# An antibody Fv against an ArnR1-like winged helix domain

The target was an ArnR1-like winged helix-turn-helix domain-containing protein from Euryarchaeota, possibly just one domain of it.

Target sequence: MLNEIEIAVLISICHKTKMSKKVHIPKQYFLNRFKGRKRVYAEKALLSLIKKGYVIKHPTRGEMTYQLTDFGRKECMKFAGS

Starting Fv: VH: QVQLQESGPGLVKPSETLSLTCTVSGGSITISNLYWGWIRQPPGKGLEWIGSIDYRGTTYYNPSLKSRVTISVDTSKNQFSLKMNSMTAADTAVYYCARLYEILNLHNPRKTTHIIAYWGQGTLVTVSS VL: QSALTQPPSVSGAPGQRVAISCTGSSANIGAGYSVHWYQQLPRTAPKLLIYGSFFPPSGVPDRFSGSQSGTSASLVITGLQPEDEADYFCQSYDNSSNAWVFGTGTKVTVL

The two are predicted to dock like this:
Amino acid sequence: MLNEIEIAVLISICHKTKMSKKVHIPKQYFLNRFKGRKRVYAEKALLSLIKKGYVIKHPTRGEMTYQLTDFGRKECMKFAGS
Amino acid sequence: QVQLQESGPGLVKPSETLSLTCTVSGGSITISNLYWGWIRQPPGKGLEWIGSIDYRGTTYYNPSLKSRVTISVDTSKNQFSLKMNSMTAADTAVYYCARLYEILNLHNPRKTTHIIAYWGQGTLVTVSS
Amino acid sequence: QSALTQPPSVSGAPGQRVAISCTGSSANIGAGYSVHWYQQLPRTAPKLLIYGSFFPPSGVPDRFSGSQSGTSASLVITGLQPEDEADYFCQSYDNSSNAWVFGTGTKVTVL
């Protein structure tokens, strides 16, 4: 079961990838909306989502990117209703 | 997309039983960590949680209403229902069905919280003789 | 006698900032239960605006933000718009009544 910041980060990823499992995006695209102390919690939540299997890393030549797993997409659909 | 629609009578006589049904479309009612709830709002007033039910039939009721409320689920029809006995004028309200998402409280991870992301459009129930 | 108390009304001109308090106790917000906020436009169902005290769902404008401290929570609307005129309700769990509870509600008026 996720906590509130974990679901908030996951929903941000789902929004920026348009629910696609094949799109991978840099951290800033989905974490920029979390400011100050919230950003610190959001970065920890991202690590937790990866550990729990909702998000996977996708390395590129320039920077690390992130993408949804099947579990991640399905959890977004439970919360978002889509 | 998931939609919720209340149905039932708009007028109930004093002392009679209210019976409402919520039909869920665009998604299954049998999903873990989702709860199906009833909330009411007297005209011009605030919101009151009546109770909730999960897919297994486990119910949770507002203690202030528990003695006269029954919530049930019919998975074959993708519906859940509210019965409320002994209606009075004080029970006149808009009744909403809702889908609640269960999640951990960030600052109290031993306890869950319920977030209401989906509401039905609401149905006015008037208690009048 | 609500477990969560809100001011009955607040008002502001377009572009201004308004804040809505949700005052609880050690039995609810002070026990670590999160605060969720709902916007209710006239003659419509409530809509989730903020969850977990801080987080807007997808599609909620950035001008809405939430915070929590001690036994209270706050909803802030910056850059107030005419369409923000609505009723706003906070929600939490209350150990004293063993129930999910909503705040008393606040009408926001845009001048």

The site joined the target's N-terminal residues, M1 to A8, with a stretch near its C-terminus, E75 to G81, and extended to F34 and K38. CDR-H3 reached both ends of the target chain, while CDR-L2 lay against the first helix.

All structures and outcomes here were computed, and none was confirmed by experiment. Numbering is sequential along each chain. Binder residues are marked VH or VL, and unmarked residues belong to the target. Each mutant was compared with the parent sequence, the best design up to that point.

## CDR-H1 and CDR-L2 at the rim

The first mutant combined L to W at VH position 34 with S to Q at VL position 58, and came out far behind in the prediction. The tryptophan pressed against K78, which leucine had only grazed, while VL position 58 stayed marginal beside H15. However, VH I31 lost K78, and VH I115 and VL Y51 lost F79. The larger ring may have displaced its neighbours, though neither change was tested alone.

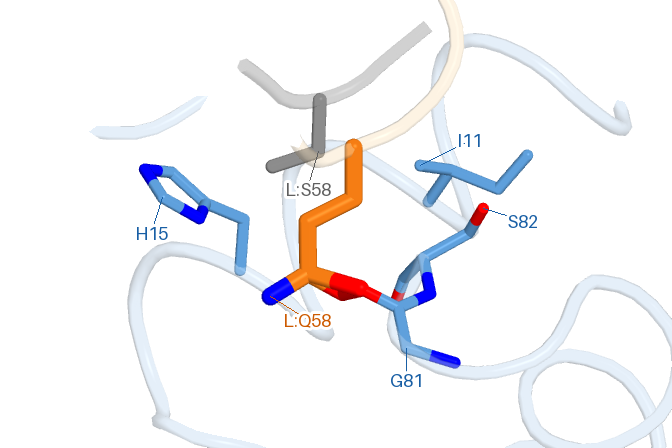
VL S58Q near target I11, H15, G81 and S82, with the old side chain gray, the new one orange and the target blue. Only one of the repeated predictions is pictured each time, with dashes for its possible hydrogen bonds; the text goes by what most predictions agree on, which may be fewer bonds.

## CDR-H3 across the two termini

Changing Y to T at VH position 101 and L to P at VH position 104 left the design far behind, with no reliable predicted placement. The tyrosine had contacted I7, K78 and F79 and hydrogen-bonded to E75. The leucine had covered M1 to N3 and made a backbone hydrogen bond with L2. Threonine has little reach and proline lacks a backbone NH, so either could have been responsible.

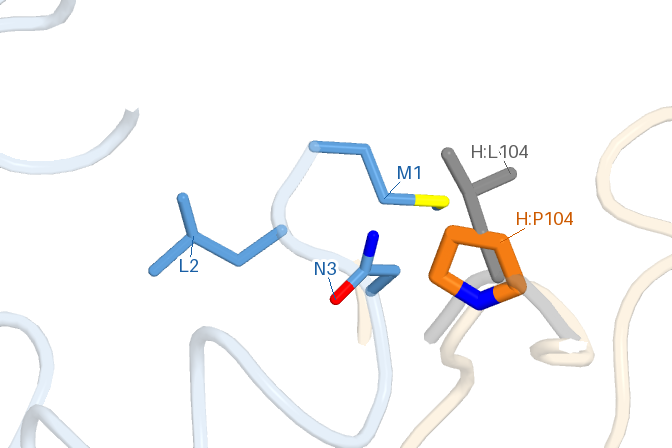
VH L104P beside target M1, L2 and N3.

With L to E at VH position 106, the mutant came out behind. The backbone bond to E4 and the contact with I5 survived, but a negative charge now sat close to E4. Repulsion probably outweighed a new hydrogen bond between VH N33 and E75.

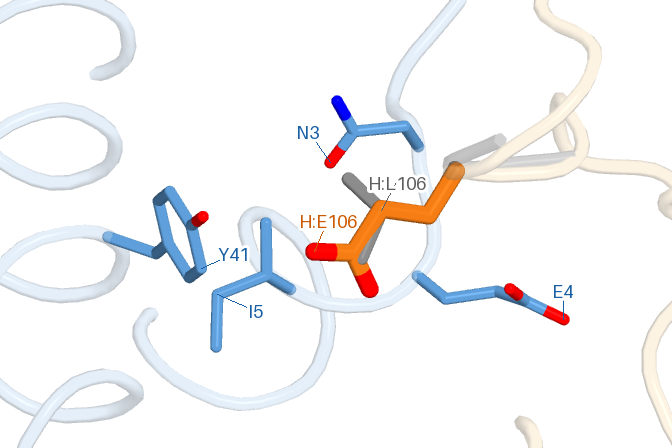
VH L106E among target N3, E4, I5 and Y41.

R to S at VH position 99 also fell behind. Arginine had hydrogen-bonded to the K78 backbone, whereas serine made no lasting contact, presumably because it was too short.

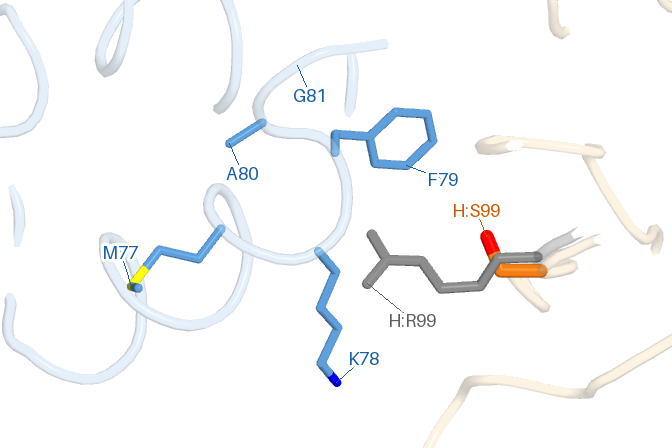
VH R99S near target M77 to G81.

Next, I to F at VH position 103 and N to E at VH position 105 together came out far behind. The isoleucine had rested on E4 and the asparagine had brushed it, but the mutant could not be placed with confidence. Crowding by the ring and repulsion from E4 were both plausible causes.

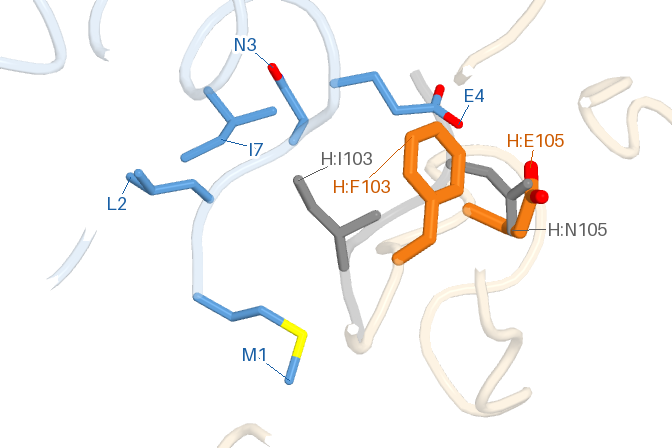
VH I103F and N105E, laid onto the parent's pose, near target M1 to E4 and I7.

## The target's first helix and N-terminus

In CDR-L2, G to L at VL position 52 and F to W at VL position 55 put the mutant far behind. Leucine made fuller contact with E4 than glycine had. Tryptophan kept A8 and F34 and reached R33, but gave up phenylalanine's contacts with E4 and I5, and VL Y51 lost A8. The combined bulk seemed to shift the loop on the helix.

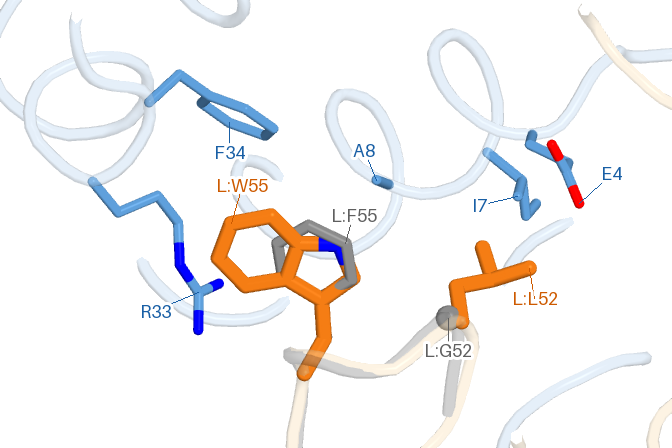
VL F55W and G52L near target E4, I7, A8, R33 and F34, with the old binder laid onto the new pose.

L to R at VH position 104 came out about level. Arginine lost the side-chain contact with L2 but still lay along M1 and N3, kept the backbone bond with L2 and added one with E4. That suggested the backbone mattered more here than the side chain. The parent sequence kept its leucine.

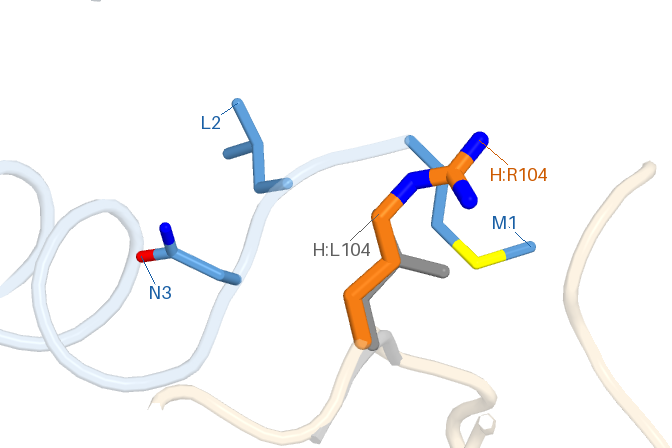
VH L104R beside target M1, L2 and N3.

## The base of CDR-H3

A mutant with G to E at VH position 26 and A to N at VH position 117 came out ahead and became the parent sequence. The glutamate only skimmed G81, but asparagine hydrogen-bonded to the F79 backbone, where alanine had hardly made contact. VH R99 also bonded to that backbone and VH Q1 to that of A80, although VH I115 lost F79 and VH Y118 lost its bond to G81. Helix ends expose carbonyls that suit such donors, which may explain the pair's gain.

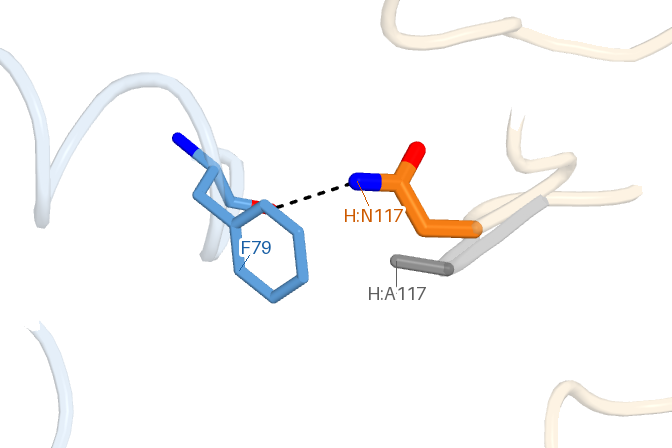
VH A117N beside target F79.

I to F at VH position 116 moved the prediction ahead again and was carried forward. Neither residue had a steady hold on the target. Elsewhere, VH L106 gained contacts with E4 and Y41, and VH T112 with M1, so the ring may have acted indirectly by reshaping CDR-H3.

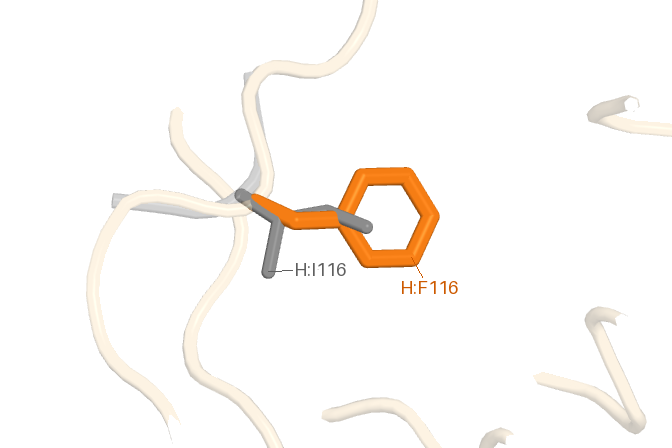
VH I116F, with no target residue close enough to draw.

## Side chains facing M1, E4 and K78

The combination of E to F at VH position 102 and L to Y at VH position 106 came out far behind. Phenylalanine touched M1, as glutamate had. Tyrosine kept I5, Y41 and the backbone bond to E4 but lost leucine's packing against E4, and VH T112 left M1. These modest differences did not readily explain so large a drop.

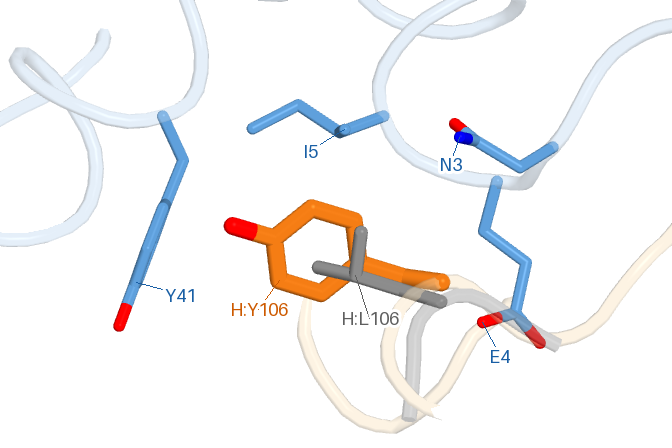
VH L106Y among target N3, E4, I5 and Y41.

N to D at VH position 33, together with Y to E at VH position 101, landed far behind and yielded no dependable pose. The asparagine had only fringed M1 and K78, while the tyrosine had lain against I7, K78 and F79. Losing that ring while adding acids near E75 was a likely cause.

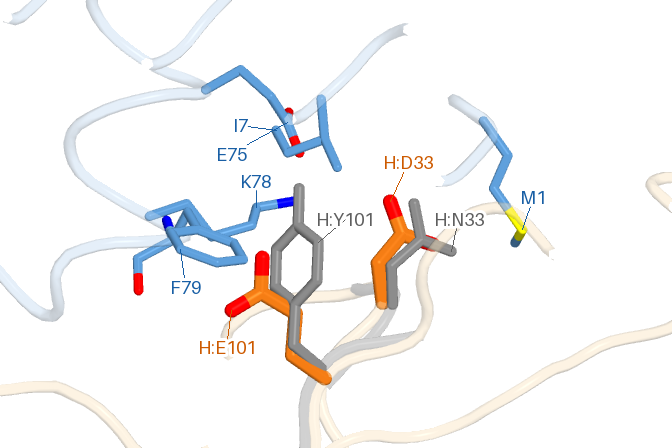
VH Y101E and N33D, laid onto the parent's pose, near target M1, I7, E75, K78 and F79.

The prediction also put L to K at VH position 34, with F to Y at VL position 54, far behind. Tyrosine preserved the contact with K38. Lysine, however, scarcely reached K78, against which leucine had by now settled. VH I31 and VH S32 lost K78 too, and VH Q1 lost A80. Repulsion between the lysines may have contributed.

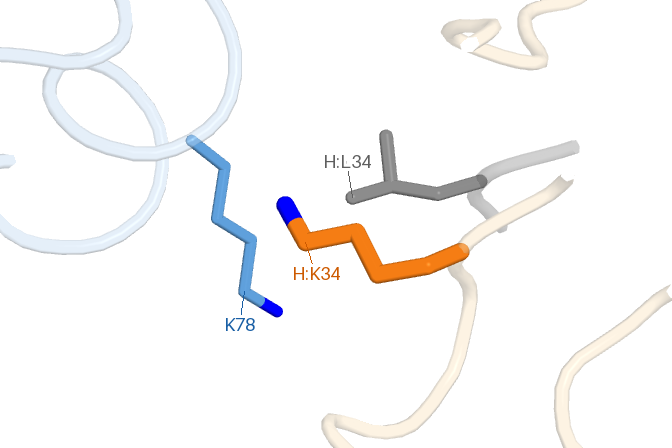
VH L34K beside target K78.

Changing I to L at VH position 103 and P to H at VL position 57 brought the mutant out ahead, making it the parent sequence. Leucine held the same E4 and I7 contacts as isoleucine, while histidine reached F79, which proline had not. VH I115 regained F79 and VH T113 regained E4, although VH Y101 lost I7 and VH L106 lost packing on E4 and Y41. Better coverage of F79 may have helped, but the changes were not separated.

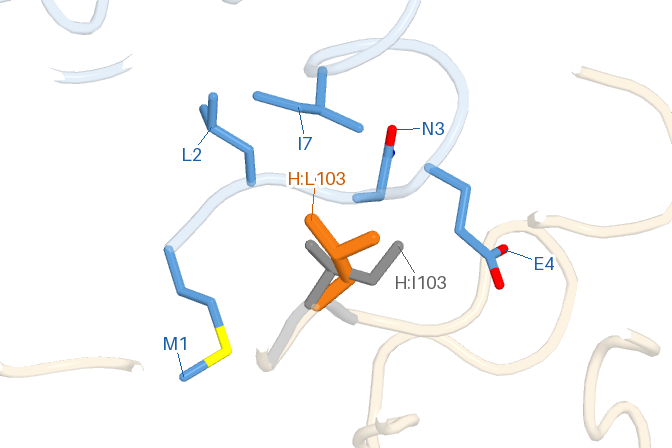
VH I103L near target M1 to E4 and I7.

## CDR-H3 and its neighbouring loops along the helices

Y to F at VH position 101 came out roughly even and was not kept. The ring still lay on K78 and F79, the hydrogen bond to E75 disappeared, and VH N33 gained one to K78. The hydroxyl appeared dispensable.

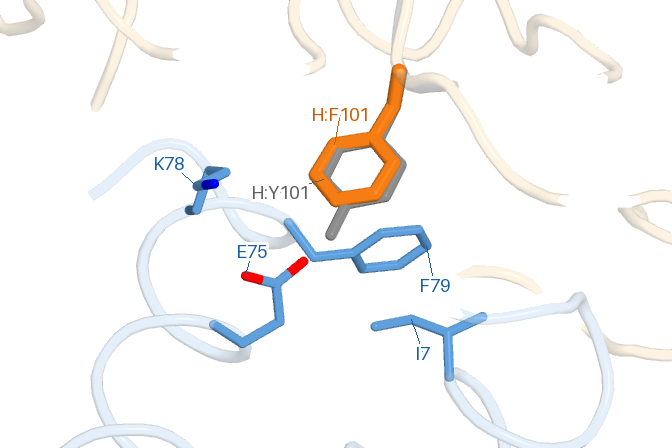
VH Y101F among target I7, E75, K78 and F79.

Y to R at VH position 101 came out far behind. Arginine formed a salt bridge with E75 but abandoned the packing on K78 and F79, and the bonds from VH S32 to K78 and VH R99 to F79 vanished. Set beside the phenylalanine result, this suggested that the ring was worth more than a charge pair.

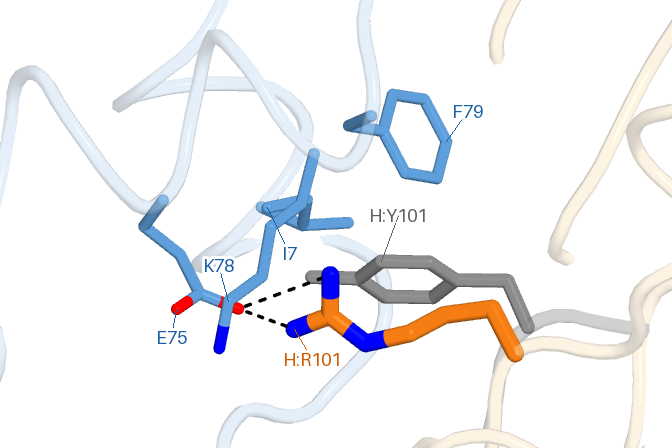
VH Y101R among target I7, E75, K78 and F79.

R to Y at VH position 99 left the prediction about where it was, and arginine stayed. Tyrosine kept the bond to the K78 backbone, lost the one to F79 and leaned on G81. Given serine's earlier result, this position seemed to need a long hydrogen-bond donor, though not necessarily a charged one.

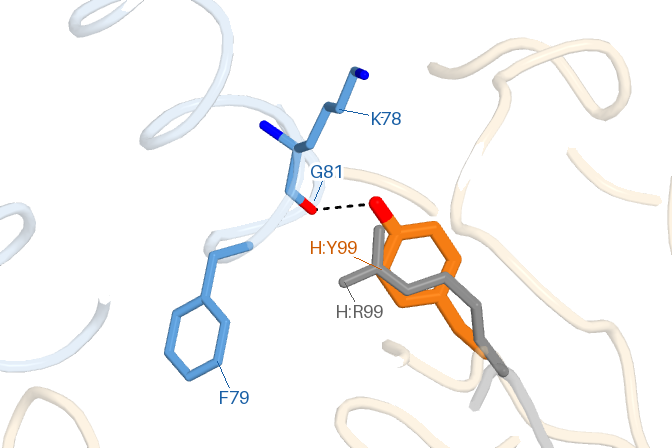
VH R99Y near target K78, F79 and G81.

With S to Q at VH position 32 and Y to E at VH position 101, the mutant trailed far behind. Glutamine lost the backbone-mediated bond that serine had made with K78, and glutamate kept only F79 of tyrosine's partners. VH Q1 and VH V2 let go of A80 and G81, and new backbone bonds from VH Y118 apparently did not compensate. This again fitted a need for the ring.

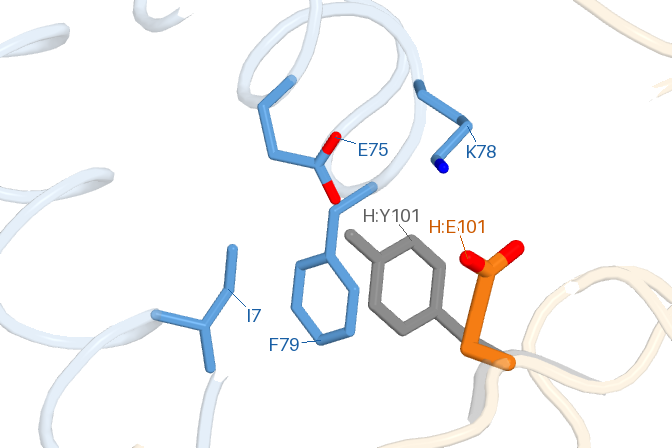
VH Y101E among target I7, E75, K78 and F79.

L to V at VH position 103, paired with G to N at VL position 52, came out far behind. Valine still met E4 and I7, and asparagine, unlike glycine, hydrogen-bonded to the E4 backbone. Yet VL Y51 lost I7, VL F55 lost E4 and VH I115 lost F79. Both mutants that replaced this glycine disturbed CDR-L2, hinting at limited room, though each carried another change.

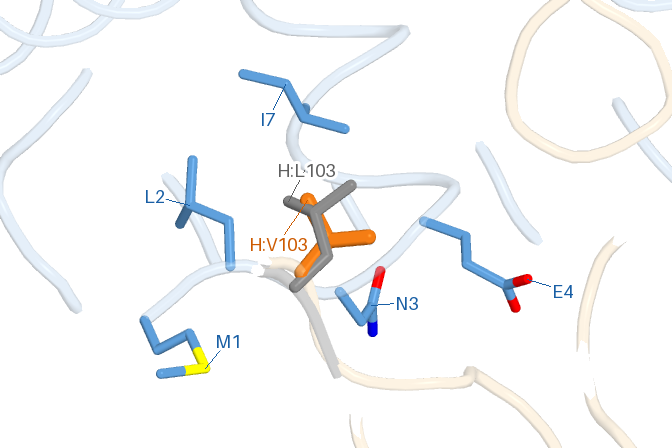
VH L103V near target M1 to E4 and I7.

## What the predictions favor on this target

The best design carried VH G26E, I103L, I116F and A117N, plus VL P57H. It came out far ahead of the start, with a confidently predicted interface.

Final Fv: VH: QVQLQESGPGLVKPSETLSLTCTVSEGSITISNLYWGWIRQPPGKGLEWIGSIDYRGTTYYNPSLKSRVTISVDTSKNQFSLKMNSMTAADTAVYYCARLYELLNLHNPRKTTHIFNYWGQGTLVTVSS VL: QSALTQPPSVSGAPGQRVAISCTGSSANIGAGYSVHWYQQLPRTAPKLLIYGSFFPHSGVPDRFSGSQSGTSASLVITGLQPEDEADYFCQSYDNSSNAWVFGTGTKVTVL

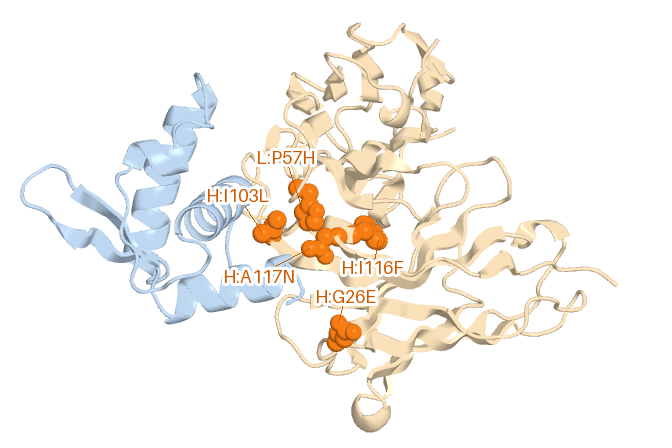
The final complex, with the target pale blue, the binder pale orange and the changed side chains as orange spheres.

Near the target's C-terminus, the predictions favored an aromatic ring, Y or F, at VH position 101, lying on K78 and F79. They also favored a long donor, R or Y, at VH position 99 for the exposed backbone. VH N117 and VL H57 added contacts with F79, each as part of a successful pair, while VH F116 helped without steady target contact.

At the N-terminus, the favored arrangement used backbone hydrogen bonds from VH position 104, which accepted L or R, and from VH L106. Leucine or isoleucine at VH position 103 covered E4 and I7, and VL Y51 and VL F55 lay against the first helix beside the small VL G52.

The clearest things to avoid were an acid at VH position 106 beside E4, a short side chain at VH position 99, and trading the ring at VH position 101 for a charge. On the weaker evidence of paired changes, the predictions also disfavored proline at VH position 104, tryptophan or lysine at VH position 34, and added bulk at VL position 52.